# A minibinder on the helical face of a ferredoxin

The binder covers a mostly helical patch on a ferredoxin from Verrucomicrobiota, where acidic and basic side chains lie among nonpolar ones. It has 65 residues and faces the target with four strands and their loops.

Target sequence: MSRSLSSGLKKAGIAGAKKHLFLCLGPDCCSPREGEKVWDFLKSESKDLHLEVMRTKVGCFRICTRGPWLVVYPEGIWYAQVTVERCRRILMEHILGGKPVTEWIVAENDLGRPTKM

Starting binder: YRFNEPGQSARVRRGDRLTIVYREPEPDLFTAYFLRRVNGRWRLSSYREIRRAQVDAALAEVNLQ

Structure prediction before any mutation:
């Protein structure tokens, strides 16, 4: 038996989120154990700090190295080698502080997000 | 507050203020994050690196204006 659609949409945070975080957990980009530690930290901090984010586990981004990967939309910012410590700084500085941690950004592509004209 | 391993933290919350102090891997190095709740959401106001001797004072800042 699945949960109701409305309950699932509410739990996913679709209506209220300002950003969407995607975390690659391996096994190809990193060990699954390391990936799960980062996921558990992200989940815990998201709840404790009431972050305005959706968060999604990803099995593979097809990069297959230098994970865990954390990708932030709508900016389209790709962070590599995201340990728990790096995830902490990204949440504090980028998500809560509005300033991406540029030293860990490996790629940026906002998928052509339009500017207002 | 107990900081036996890097990555451990201490947190103090008072109303719309929250301070989180993490222990860094370097000896006697911590990072203090100072957060304020704005429109019902936590936002980072500032952060700084501090020494163990400053940890209690940093956590007590939730009590300041």
């Amino acid at each position: 038996m699945s949960r109701s659609l409305s309950s699932g949409l509410k739990k996913a945070g679709i209506a209220g989120a300002k950003k969407h975080l995607f975390l690659c957990l391996g096994p190809d980009c990193c060990s699954p154990r390391e990936g799960e530690k980062v996921w558990d930290f992200l989940k815990s901090e998201s709840k404790d700090l009431h972050l305005e984010v959706m968060r999604t586990k990803v099995g593979c981004f097809r990069i297959c190295t230098r994970g865990p990967w954390l990708v932030v939309y709508p900016e389209g910012i790709w962070y590599a080698q995201v340990t728990v410590e790096r995830c902490r700084r990204i949440l504090m500085e980028h998500i809560l502080g509005g300033k991406p941690v540029t030293e860990w950004i490996v790629a940026e592509n906002d998928l052509g997000r339009p500017t207002k004209m | 507050y107990r900081f036996n391993e890097p990555g451990q933290s201490a947190r103090v919350r008072r109303g719309d203020r929250l301070t989180i102090v993490y222990r860094e891997p370097e000896p006697d190095l911590f990072t203090a994050y100072f957060l304020r709740r704005v429109n019902g959401r936590w936002r980072l106001s500032s952060y700084r690196e501090i020494r163990r001797a400053q940890v209690d004072a940093a956590l007590a800042e939730v009590n300041l204006q």

All structures and changes in binding described here come from computation, not experiment. Every replacement is in the binder, and each variant is built on the running best and compared with it.

## The charged side chains

Against the target, the Arg41Ala and Tyr47Arg variant is predicted to perform better than the starting design. Both positions lie on strand 4. Ala41 gives up a salt bridge with target Glu52, while Arg47 turns the tyrosine's contact with target Glu93 into a salt bridge, despite the nearby positive charge of target Arg89. Elsewhere, binder Arg11 gains a salt bridge with target Asp48, binder Ile20 meets target Leu49, and binder Tyr22 hydrogen-bonds to target Glu45. Neither replacement can be credited alone, and both carry forward.

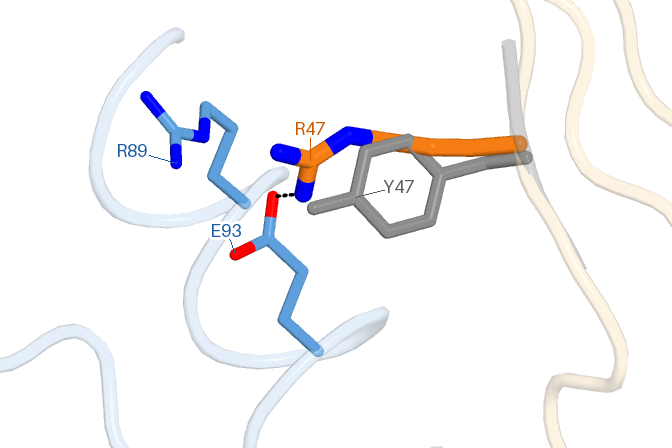
Tyr47Arg beside target Arg89 and Glu93, with the old side chain in gray, the new one in orange and target residues in blue. These views use one predicted model apiece and draw its polar contacts as dashes; a bond that most other predictions lack is treated as absent in the text.

In the Arg11Ser and Glu24Leu variant, the modelled interaction is greatly weakened, and the binder has no reliable placement. Arg11, on strand 1, pairs with target Glu45 and Asp48 in the running best, and Glu24, in a loop, pairs with target Arg88. Neither serine nor leucine can form a salt bridge, which plausibly explains the loss.

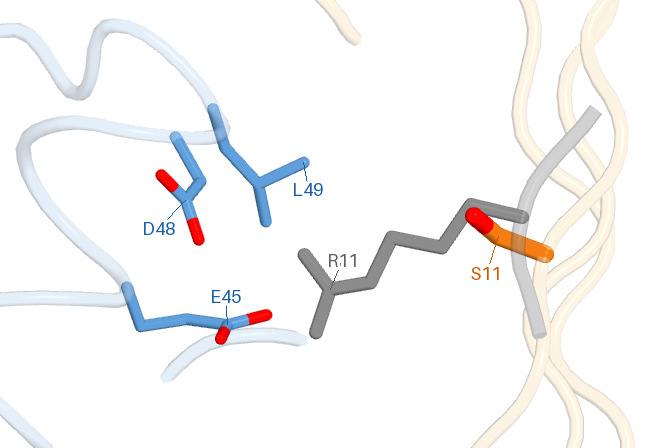
Arg11Ser with target Glu45, Asp48 and Leu49.

For Tyr22Arg with Arg47His, the predicted call is much reduced binding, again without a trustworthy complex. Tyr22, on strand 2, hydrogen-bonds to target Glu45 and rests against target Arg88 and Met92. Arginine there would trade the ring for a positive charge beside another arginine, while the shorter, mostly neutral His47 is a poorer partner for target Glu93.

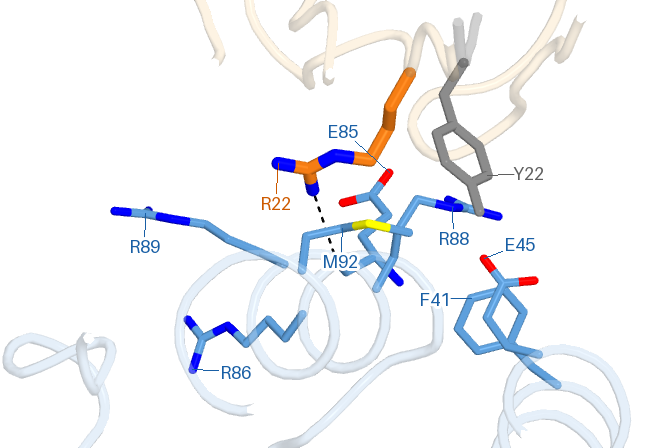
Tyr22Arg among target residues including Phe41, Glu45, Arg88 and Met92.

## The helix from Arg88 to Leu96

The Tyr33Gln and Leu44Phe variant is expected to perform far worse than the running best, and its position on the target is unresolved. Tyr33, on strand 3, hydrogen-bonds to target Arg88 and lies against both it and Met92. Leu44, on strand 4, touches target Glu93 and Leu96 and shares a backbone hydrogen bond with the latter. Glutamine lacks the ring's broad surface, and phenylalanine may be too bulky for the leucine's place.

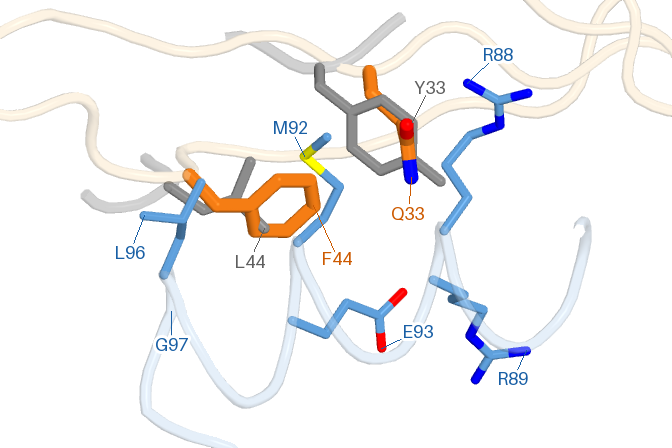
Leu44Phe and Tyr33Gln with target Arg88, Met92, Glu93 and Leu96.

With Glu24Tyr and Tyr33Glu, the computed interaction is much weaker. The salt bridge to target Arg88 passes from binder position 24 to Glu33, which still touches target Met92, while Tyr24 leans on target Glu85. Binder Arg47 adds contact with target Arg89 and Glu93, but binder Tyr22 loses target Glu45 and Met92. The acid and the ring are apparently not interchangeable. None of these four variants is kept.

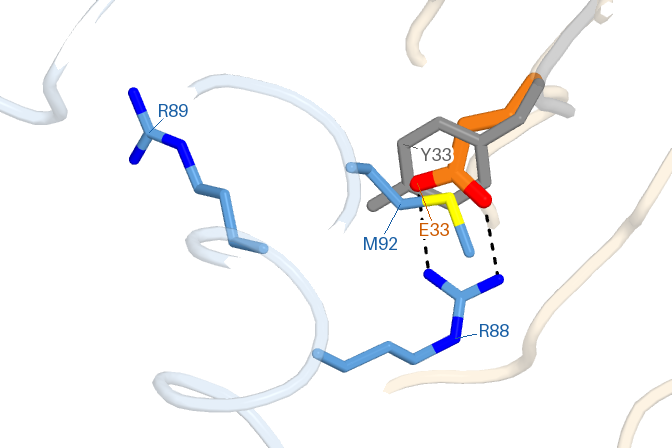
Tyr33Glu facing target Arg88, Arg89 and Met92.

## The first loop and the neighbouring strands

Gly7Ser with Tyr22Phe is predicted to enhance binding. Gly7, in the first loop, has no lasting target contact, whereas Ser7 sits against target Phe41. Phe22 loses the hydrogen bond to target Glu45 and the contact with Met92, but keeps Arg88 and also meets Phe41. Binder Pro6 now reaches target Val84. Better cover of this nonpolar patch may outweigh the lost hydrogen bond, and both replacements enter the running best.

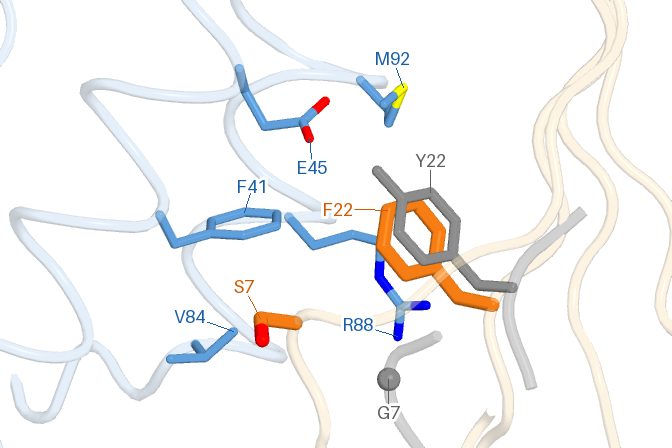
Tyr22Phe and Gly7Ser with target Phe41, Glu45, Val84, Arg88 and Met92.

Against the target, the Ser7Tyr and Arg43Trp variant performs worse than the running best in the prediction. Tyr7 keeps target Phe41 and hydrogen-bonds to the backbone of target Asp40 and Phe41. Trp43, on strand 4, only grazes target Leu96, as the arginine does. Binder Phe22 regains target Met92, but binder Pro6 leaves target Val84, so the larger ring may be displacing the loop. The variant is set aside.

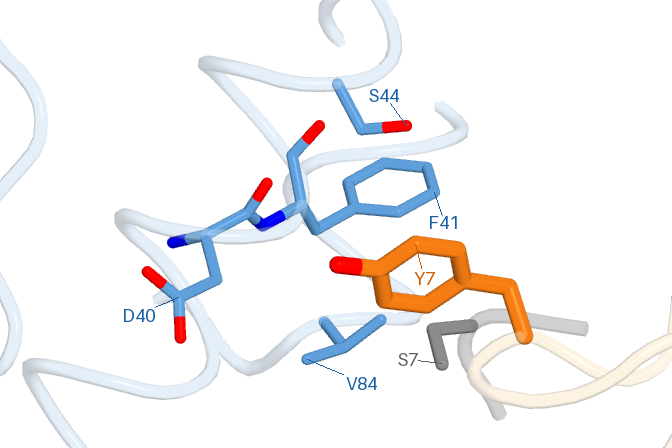
Ser7Tyr near target Asp40, Phe41, Ser44 and Val84.

In the Ser7Ile and Ala41Lys variant, the predicted interaction is sharply weakened. Lys41 restores a salt bridge to target Glu52, but Ile7 makes no consistent contact, and binder Phe22 exchanges target Phe41 for Met92. The branched isoleucine may suit the loop poorly, and the salt bridge does not appear to compensate. Ser7 and Ala41 stay.

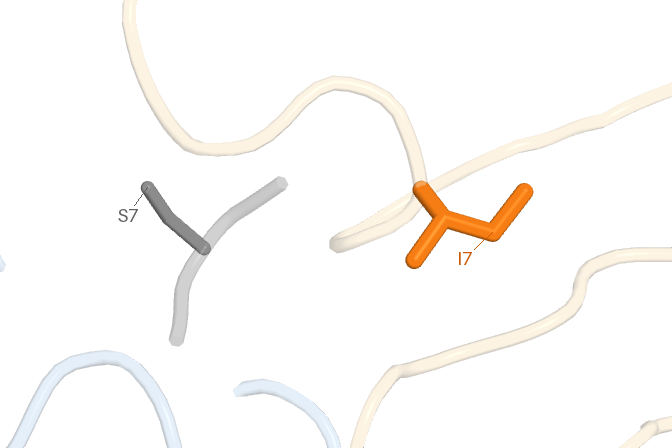
Ser7Ile, with the old binder laid onto the new pose and no target residue near enough to draw.

The computed call for Tyr33Asp with Ala41Lys is a large drop in binding, with no dependable docking. Aspartate could in principle attract target Arg88, but it is too short and polar to cover that residue and target Met92 as tyrosine does. Lys41, replacing an alanine that hardly reaches target Glu52, may share the blame.

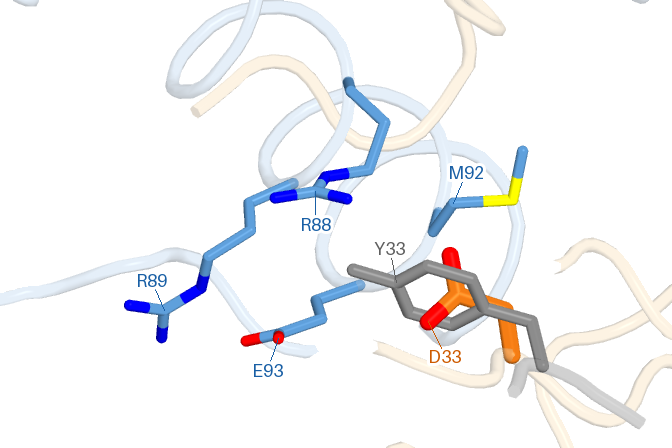
Tyr33Asp with target Arg88, Arg89, Met92 and Glu93, the variant laid onto the earlier design's pose.

## Around target Glu93 and the salt bridges

The Tyr1Gln and Arg47Glu variant is predicted to outperform the running best. Position 1 stays clear of the target with either residue. Glu47 escapes the repulsion from target Arg89, but replaces the salt bridge to target Glu93 with an acid facing an acid, and binder Leu44 also loses touch with Glu93. The contacts do not explain the gain, though they suggest this salt bridge is dispensable. Both replacements carry forward.

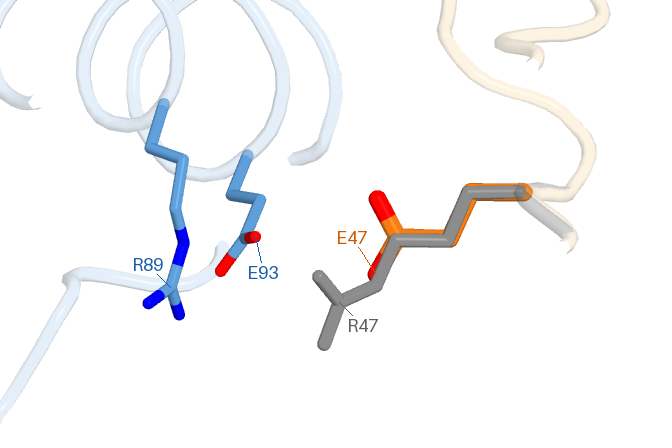
Arg47Glu beside target Arg89 and Glu93.

With Tyr33Lys and Glu47Asp, the modelled interaction is severely weakened, and no credible complex emerges. Asp47 shortens an acid that sits near target Glu93. Lys33 removes the ring from target Arg88 and Met92 and brings a positive charge toward the arginine. Given the earlier results at position 33, it is the likelier cause.

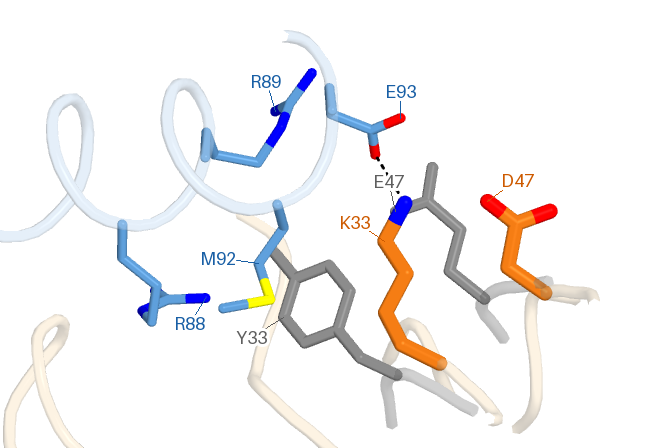
Tyr33Lys and Glu47Asp with target Arg88, Arg89, Met92 and Glu93.

For Pro6Gln with Arg11Ala, the prediction is far weaker binding and an uncertain placement. Glutamine replaces the rigid, nonpolar ring that touches target Val84, and alanine cannot pair with target Glu45 or Asp48. This echoes the Arg11Ser variant, although neither tests the arginine alone. This variant and the previous one are dropped.

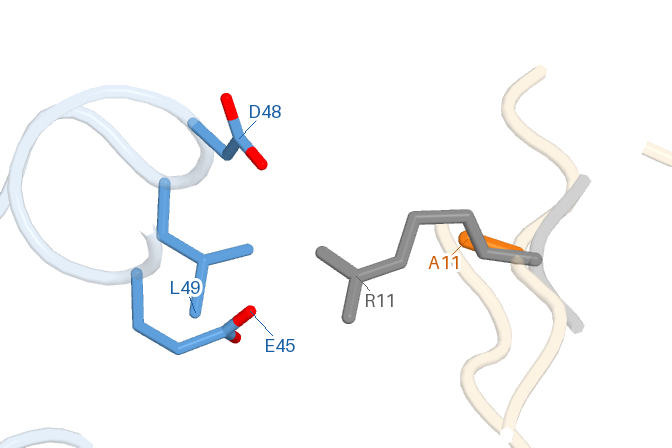
Arg11Ala with target Glu45, Asp48 and Leu49.

Against the target, the Glu24Asp and Glu47Leu variant is expected to do better than the running best. Asp24 keeps the salt bridge to target Arg88 and remains near the acidic target Glu85. Leu47 lies against target Glu93 without the glutamate's repulsion. Binder Phe22 regains target Met92 and binder Arg23 adds a backbone hydrogen bond to target Arg88, while binder Arg13 loses a salt bridge with target Asp48. Relief of repulsion and a closer fit may both contribute, and the pair is retained.

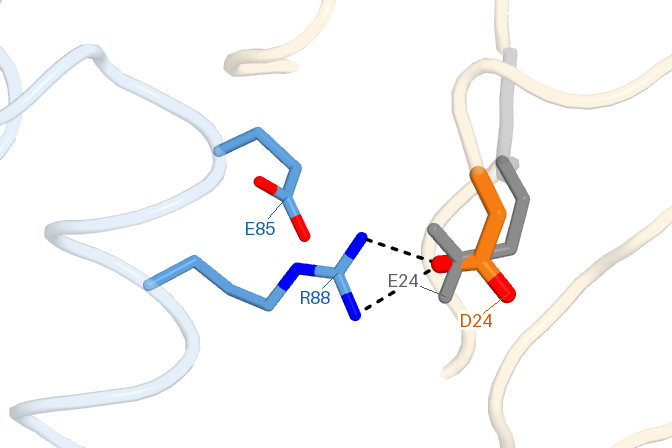
Glu24Asp beside target Glu85 and Arg88.

## The nonpolar contacts at Leu49, Val84 and Leu96

In the Leu35Phe and Trp42Phe variant, the computed interaction is much weakened. Leu35, on strand 3, only skims target Leu49 and Leu96, whereas Phe35 presses against Met92 and Leu96. On strand 4, Phe42 loses the tryptophan's contact with target Leu49. Binder Ile20 gains target Met92, but binder Pro6 leaves target Val84, and target Arg88 loses both the Arg23 hydrogen bond and its packing with Tyr33. The redistributed bulk seems to unseat the binder.

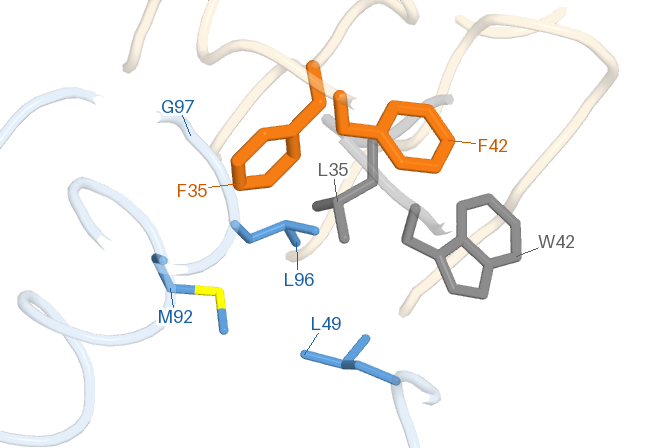
Leu35Phe and Trp42Phe with target Leu49, Met92, Leu96 and Gly97.

Leu35Ala with Leu44Met is predicted to reduce binding greatly, leaving no well-defined complex. Alanine may remove support beneath the interface, even though Leu35 has little direct contact. Flexible methionine may reproduce poorly the fit of Leu44 against target Leu96 and Gly97.

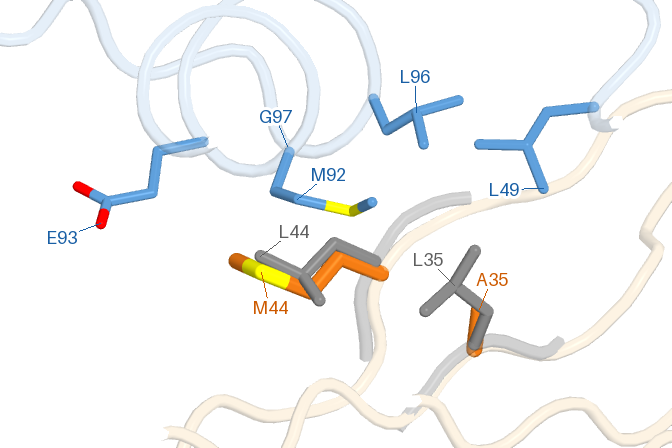
Leu44Met and Leu35Ala with target Leu49, Met92, Leu96 and Gly97, the variant laid onto the earlier design's pose.

The Pro6Gly and Arg43Lys variant falls short of the running best in predicted binding. Gly6 scarcely reaches target Val84, and binder Arg23 loses its backbone hydrogen bond to target Arg88. Lys43, like the arginine, only brushes target Leu96. Losing the proline's surface and stiffness is the more evident explanation.

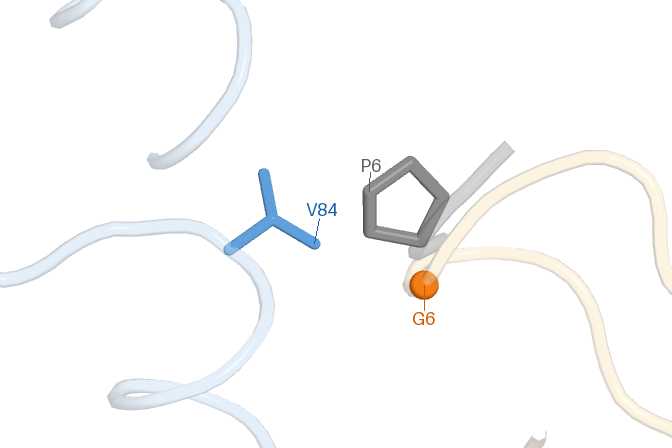
Pro6Gly next to target Val84.

With Ile20Leu and Leu44Ile, the modelled interaction is far weaker. Leu20, on strand 2, keeps target Leu49 and adds Met92. Ile44 touches target Met92 and Leu96, but loses Gly97 and the backbone hydrogen bond to Leu96. Binder Arg23 loses its bond to target Arg88, and binder Leu47 parts from target Glu93. These replacements only move a branch point, so shape appears to matter as well as hydrophobicity. None of these four variants carries forward.

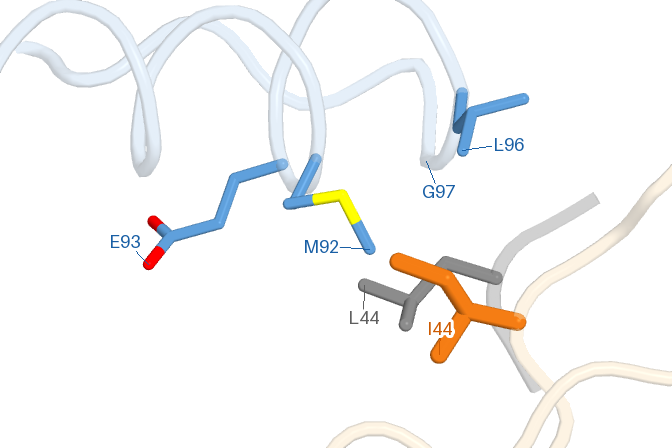
Leu44Ile with target Met92, Glu93, Leu96 and Gly97.

## What the target wants from a binder

The best design overall carries Tyr1Gln, Gly7Ser, Tyr22Phe, Glu24Asp, Arg41Ala and Tyr47Leu. It is predicted to bind far better than the start, with a confidently modelled interface.

Final binder: QRFNEPSQSARVRRGDRLTIVFRDPEPDLFTAYFLRRVNGAWRLSSLREIRRAQVDAALAEVNLQ

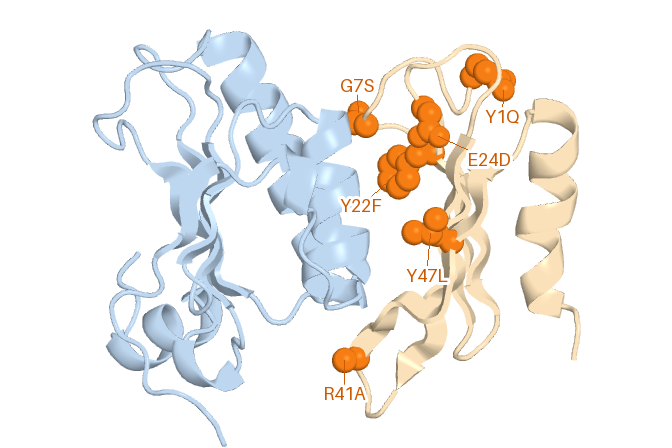
The final complex, with the target in pale blue, the binder in pale orange and side chains that differ from the start as orange spheres.

Because the replacements come in pairs, each preference is an inference. At the centre, the predictions favor aromatic rings, binder Phe22 and Tyr33, over target Arg88 and Met92. They favor an acid at binder position 24 for target Arg88, and binder Arg11 for target Glu45 and Asp48. In the first loop, rigid Pro6 and small Ser7 suit target Val84 and Phe41. Binder Ile20 and Trp42 cover target Leu49, with Leu35 close by, while binder Leu44 fits target Leu96 and Gly97 and supplies a backbone hydrogen bond. Position 47 accepts varied chemistry, with leucine in the best design.

The predictions argue against trading either central ring for a charged or amide side chain, removing the charges at binder positions 11 and 24, enlarging position 7, or reshaping Leu35 and Leu44. Salt bridges to target Glu52 and Glu93 appear optional, and are not worth pursuing at the expense of the fit around target Phe41, Arg88 and Leu96.